Nanobody mutations at a surface of GTP cyclohydrolase I

The nanobody covered a largely nonpolar surface of GTP cyclohydrolase I from Myxococcota, formed by several strands, a neighboring helix and a glycine-rich tail. All structures and effects reported here were computed, and none was verified by measurement.

Target sequence: MTRRPADLDRATRAVEDFLDALGVPVSSDPELSETGRRVAEAFASDLLEGYALDPAVILGEATSSSASGLVVVTGIATTAMCPHHLLPASGVVHVGYLPGEKVVGLGAIARLVDCFARRLILQEDLGQRVVDALVAHLGARGAGAVVDLVPTCMTARGGRRHGSRAVTTAYAGVMAADASARQELLAAIAVAGGADGGAGGR

Starting nanobody: QVQLVEYGGGSVQAGGYLRLSCVASGSDFSRYIMGWYRQAPGKERELVASIIIDDVTYYADSVKGRFTISRDNAKNTVYLQMNSLKPEDTAVYYCAALPLRNLSQRYWGQGTQVTVSS

Computed backbone of the complex, before any changes:
């Protein structure tokens, strides 16, 4: 199926019509004169650009490797768009995989996360699509992700102040089946956070 | 910001057991990797066990099968159950909280002494 290219003029007008229908004075307030265009551009080129990206192409930058140890990329700054109200959720993703015959660089892992995050997507689906793509397109023996986003709809729309369920995990391949593989991932993430070597508490 | 206070240290004979607890306050407990570290005299501090969420844990090889980490989110508390204790487990045990959003900013408790005599 061919993806329909973005029509920024149409998107701009649609945003203006939406705000006008809600009683926002977009045509008469000079501070709002560019809102429709700015929204259309931000969504098309950034927040929803994932629909134009192909995870198989991103992971096609892989190189052959005989490495068998866990590969971990931590602290990937991430914004996803929640499909319920079109509000962002921002935070971090941590990703690890057990290589098959190929590995990819840090940049490709971050782009893979963005590929799935920059869509209308739930946080738990983001993590699962990342790890599934690593198995399916990179040939990883297993993959895991820890996703910690703060959804704006929880904080801005008067939801409960807990935020306690914004952390999700996802696993694929041997990490889905084997607790030891999941434990290895947790250890690698905790070690990455301990780069200071535990030089003493404050 | 999170503040951590450890409880449950003490002296015990080899083969005995202790249960450490660490109470966290001051922020959203669920967004941290919680862990127990230990430091014996003259040694570097080492990770003993950690937990991201209730079902995902890590253990150092030296404690596997003997130690169990768990958490109670309602009480903002993480536990370390230590069974079959050995003299080489003697150390100061530290609770640590590692924010998922910033893995370079770890918070520490003040530590609690565990002494295992033969």

Residues were numbered sequentially along each chain, without an antibody numbering scheme. Every mutation was made in the nanobody, and each variant was built on and compared with the current lead, initially the starting design.

R31K replaced a CDR1 arginine that formed a salt bridge with target strand residue D148. Predicted binding was far weaker, and no reliable bound arrangement emerged. Since lysine kept the positive charge, charge alone was apparently insufficient here.

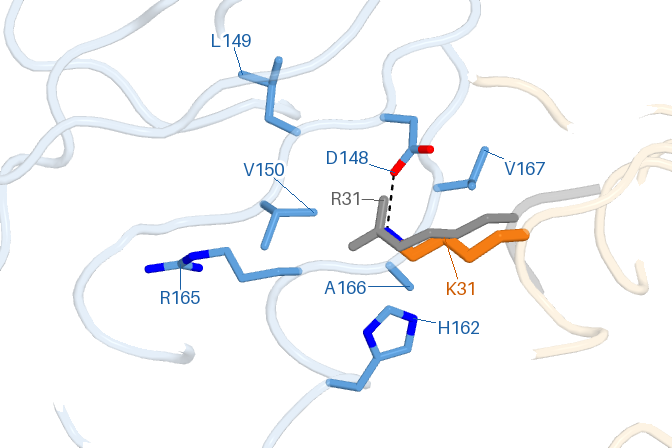
R31K near target D148, R165 and V167, with the old side chain gray, the new one orange and target residues blue. Dashes in these pictures mark polar contacts in a single prediction; the text follows the consensus of the predictions, so the two can differ.

R31H exchanged the same arginine, the partner of target D148, for histidine. Predicted affinity was higher, and this variant became the current lead. H31 lay against D148 and hydrogen-bonded to it, while nanobody Y58 gained target Q183 and framework W108 lost target G198. A compact ring may have suited this spot better than a long, flexible cation.

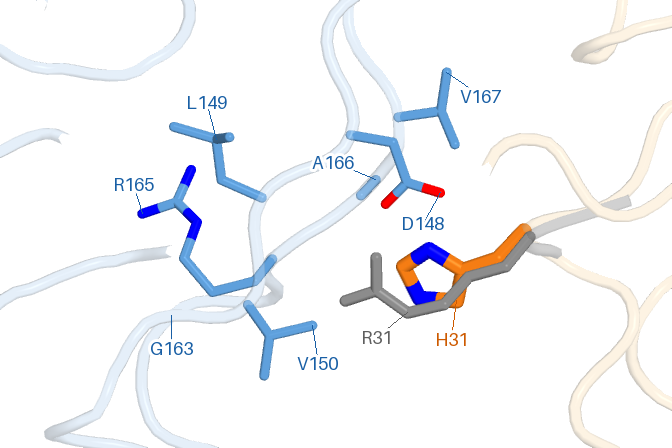
R31H beside target D148, R165 and V167.

I33Y, I52V, Y58I and R106Y spanned all three CDRs. I33 had touched target L186 and A190, I52 target V146 and L186, and Y58 target Q183, L186 and A187; R106 had hydrogen-bonded to the target A190 backbone. The combination was predicted to be severely damaging. The nanobody could not be placed with confidence, and no single mutation could be blamed.

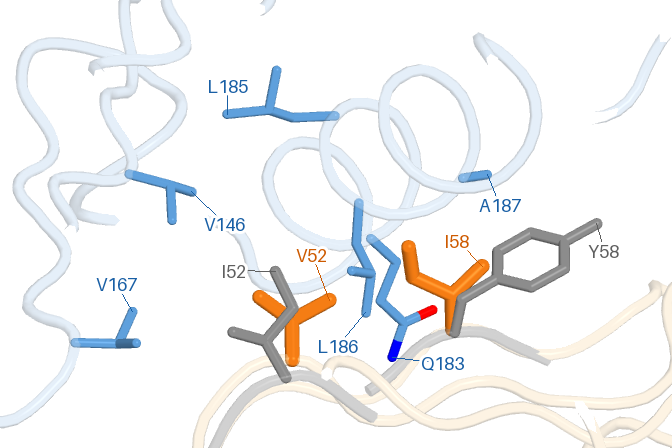
Y58I and I52V laid onto the earlier design's pose, near target V146, L186 and A187.

Another variant combined S50I and Y58F in CDR2 with L103R and S104K in CDR3. S50 and S104 had grazed target L186 and G193, respectively, Y58 had rested on the target helix, and L103 on target T74, H94 and I189. The modelled interaction became much weaker, with no dependable pose. Putting charge in place of the packed leucine was one possible cause.

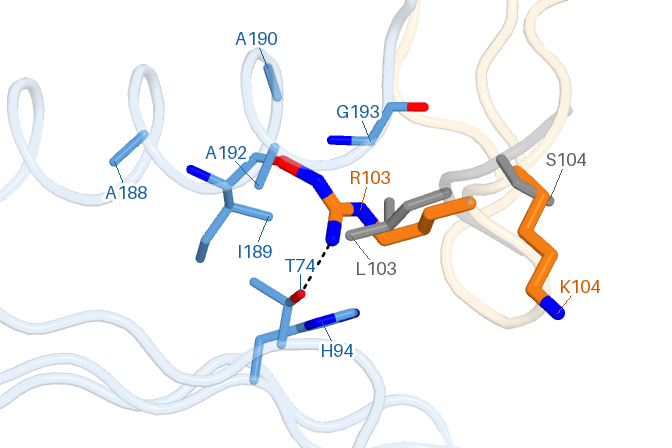
L103R and S104K near target T74, H94, I189 and G193.

I52F and Y58W enlarged two CDR2 residues, the first touching target V146 and L186, the second target Q183, L186 and A187. The pair was computed to be unfavorable. F52 added target T169, but W58 kept only A187. Elsewhere, nanobody D54 and V56 gained contacts, while H31 lost its packing against target D148, suggesting that the extra bulk disturbed the fit.

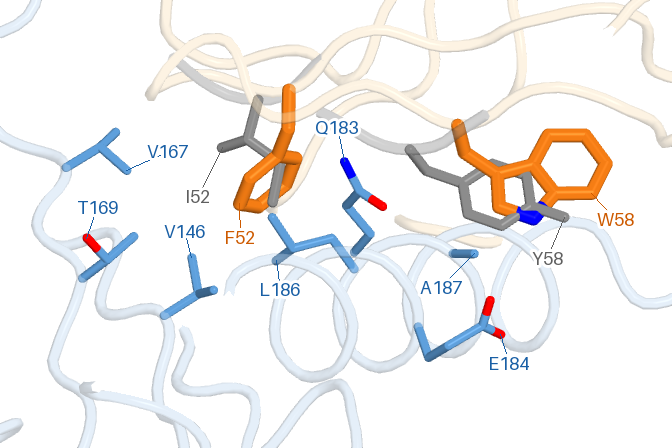
Y58W and I52F with target V146, T169, L186 and A187.

I53L altered the branching of a CDR2 side chain resting on target V167. Predicted affinity was essentially unchanged, and the current lead stayed. Leucine touched the same valine, probably as an equivalent nonpolar partner, although nanobody Y58 lost target L186.

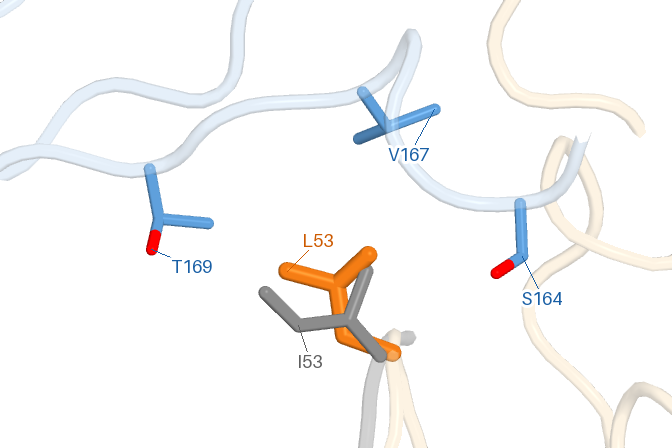
I53L beside target V167 and T169.

In CDR3, R106L removed the arginine that hydrogen-bonded to the target A190 backbone. The mutation was predicted to be tolerated, without benefit, and was not kept. The pose shifted: L106 met target A195, nanobody V56 reached target R182, and Y58 left target Q183. New packing may have offset the lost bond.

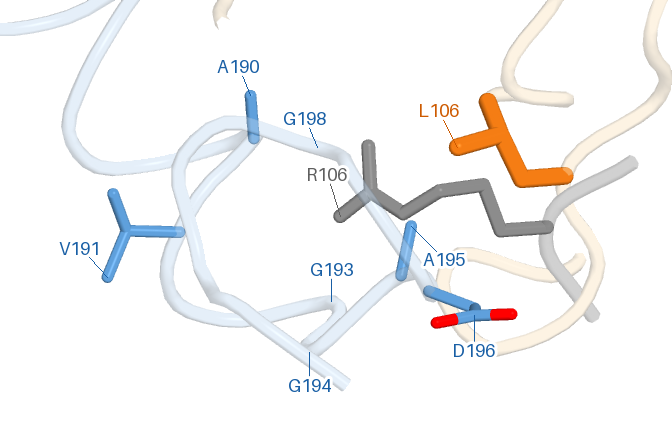
R106L near target A190 and A195.

I52L and I53L in CDR2 were combined with L98N and Q105K in CDR3. I52 had contacted target V146 and L186, I53 target V167, and L98 target A190; Q105 had no lasting partner. Predicted binding was far stronger, and all four mutations were carried forward. L52 lay across target V146 and V167, N98 hydrogen-bonded to the target A190 backbone, and nanobody L47 and S50 settled against the target helix. L53 made only glancing contact and K105 none that persisted, so L52 and N98 seemed the likelier contributors, though neither was tested alone.

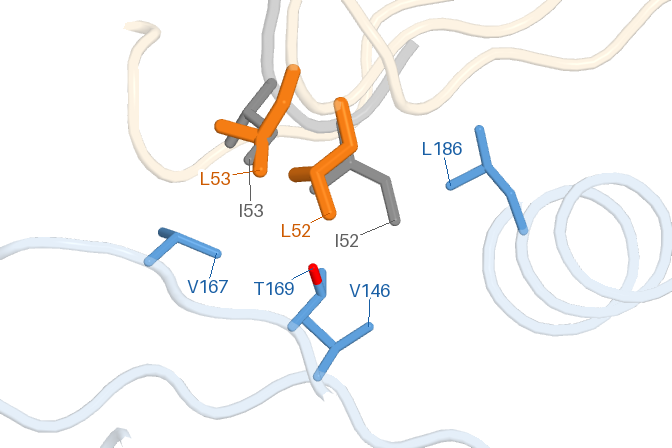
I52L and I53L with target V146, V167, T169 and L186.

H31N and I33V in CDR1 came with L103M and R106F in CDR3. H31 had hydrogen-bonded to target D148 and the R165 backbone, and R106 to the backbone of target A190 and V191. I33 had leaned on the target helix, and L103 on target T74, H94 and I189. Predicted affinity was much lower. No trustworthy pose was available to show whether altered hydrogen bonding or packing was responsible.

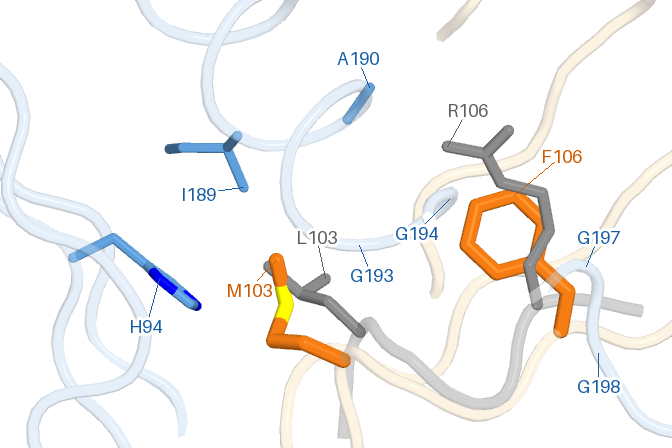
L103M and R106F near target H94, I189 and A190.

S50T and L100F enlarged a CDR2 serine touching target L186 and a CDR3 leucine seated on target V146, D148 and V167, its backbone bonded to target H94. Together they were computed to be highly unfavorable. The binding geometry became uncertain, perhaps because one or both sites lacked room.

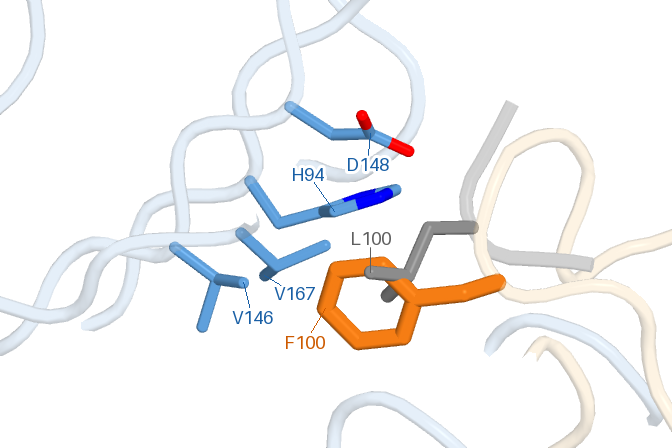
L100F among target H94, V146, D148 and V167.

H31R and N98L restored two starting residues, replacing the histidine bonded to target D148 and R165 and the asparagine bonded to target A190. The modelled interaction weakened. R31 regained its salt bridge but lacked histidine's contacts with target R165 through V167, and L98 merely rested against A190. Nanobody I33 and L47 also lost helix contacts. This suggested that hydrogen bonding to the target backbone mattered at one or both positions.

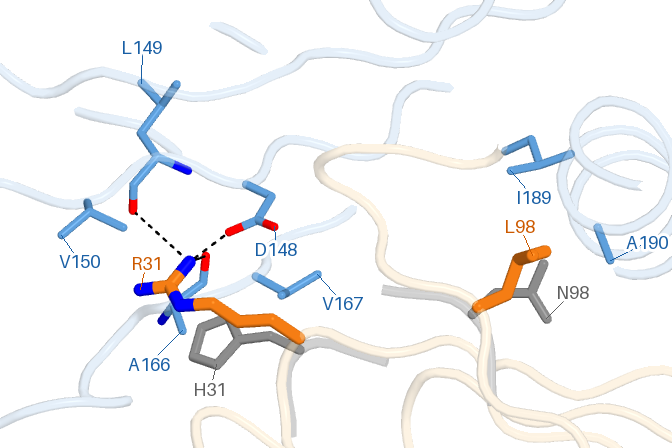
H31R and N98L with target D148, V167 and A190.

D28S in CDR1 accompanied N98R, S104R and R106M in CDR3. D28 had no steady partner, S104 had brushed target G193, and N98 and R106 had bonded to backbone at the end of the target helix. The set was predicted to be very damaging. S28 stayed unengaged, R98 and R104 only skimmed the target, and M106 touched target G197. Loss of the hydrogen bonds, and of helix packing by nanobody I33 and L47, offered a plausible explanation.

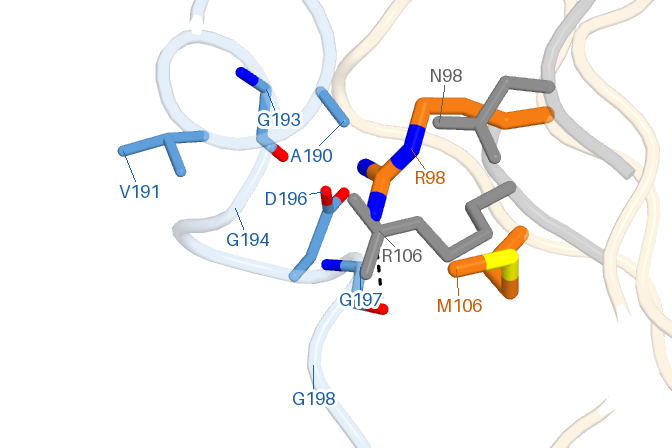
R106M and N98R near target A190, V191 and G197.

S104T added a methyl group to the CDR3 serine that lightly touched target G193. Predicted binding was weaker. T104 met target D196 and nanobody R101 gained target G91, so the contacts did not explain the decline.

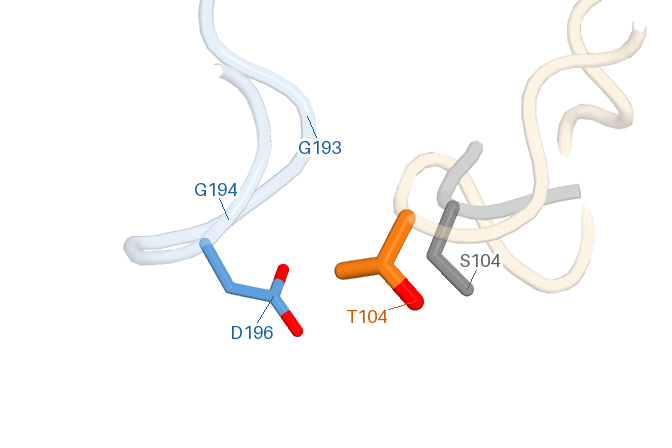
S104T beside target G193, G194 and D196.

In CDR2, S50A and D54P changed a serine lying against target L186 and an aspartate with no persistent contact. The pair was predicted to be advantageous and entered the current lead. A50 still touched L186, P54 remained unengaged, and framework R45 gained a hydrogen bond to the target G198 backbone. Alanine may have better matched the nonpolar leucine, or proline may have stiffened the loop; their effects were not separated.

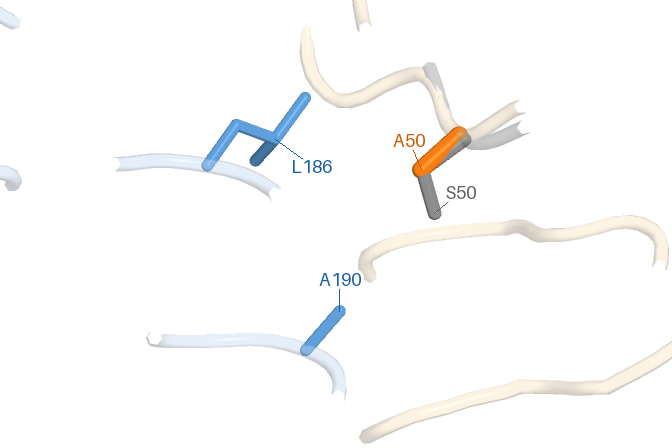
S50A next to target L186 and A190.

R101Q and S104N placed amides in CDR3. R101 had touched target V92 and V150, close to the like charge of target R165, and S104 had grazed target G193. Predicted affinity stayed about level, and neither mutation was kept. Q101 retained V92 and hydrogen-bonded to the side chain and backbone of target D148, while N104 still brushed G193. New bonds and reduced repulsion may have balanced the lost V150 contact.

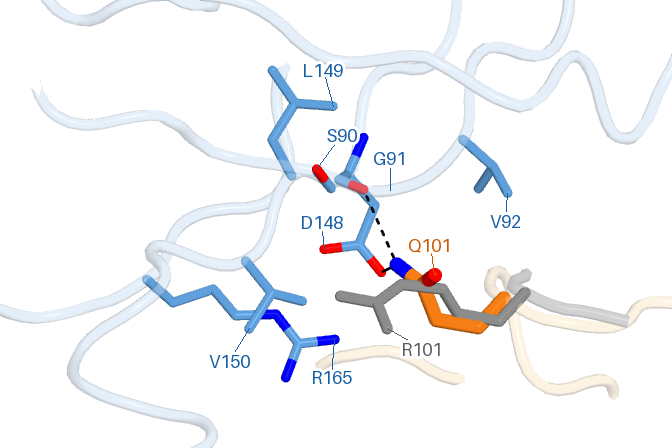
R101Q with target V92, D148, V150 and R165.

I33P and R101K replaced the CDR1 isoleucine covering target L186, I189 and A190 and the CDR3 arginine on target V92 and V150. The modelled interaction became far weaker, and the nanobody had no well-defined placement. Proline could have distorted CDR1 and removed helix packing, although a contribution from lysine could not be excluded.

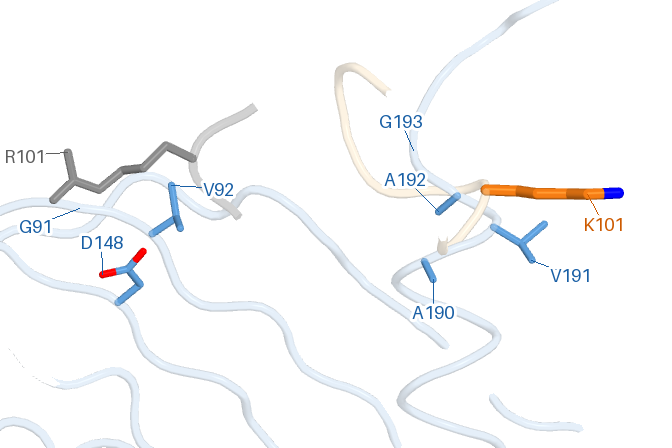
R101K laid onto the earlier design's pose, near target G91, V92 and D148.

The best design overall carried R31H, S50A, I52L, I53L, D54P, L98N and Q105K. Its predicted binding was far stronger than that of the starting nanobody, and its interface was modelled with confidence.

Final nanobody: QVQLVEYGGGSVQAGGYLRLSCVASGSDFSHYIMGWYRQAPGKERELVAAILLPDVTYYADSVKGRFTISRDNAKNTVYLQMNSLKPEDTAVYYCAANPLRNLSKRYWGQGTQVTVSS

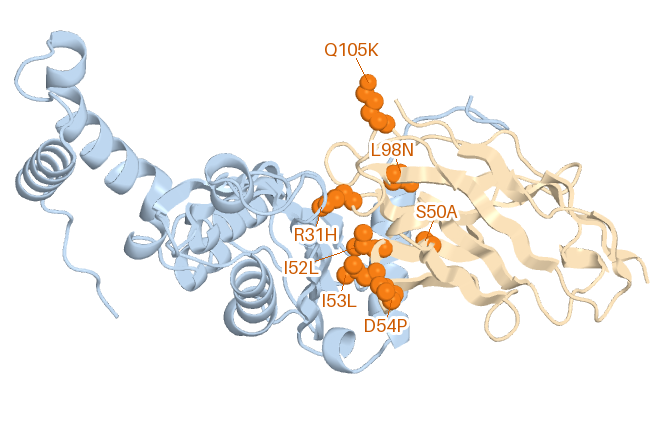
The whole final complex, with the target pale blue, the nanobody pale orange and side chains that differ from the start as orange spheres.

The predictions favored medium-sized aliphatic side chains at the center of the interface: nanobody L52 and L100 on target V146 and V167, I33 on the target helix, and L103 on target T74, H94 and I189. A small residue at nanobody position 50 and tyrosine at 58 also lined the helix. Around this core, the preferred designs offered hydrogen bonds, from H31 to target D148 and the R165 backbone, and from N98 and R106 to backbone near the end of the target helix. Nanobody positions 53, 101 and 106 accepted some change. The predictions argued against lysine at 31 and threonine at 104 and, less firmly because the mutations came in groups, against aromatic residues at 52 or 100, charge at 98 or 103, and replacement of I33.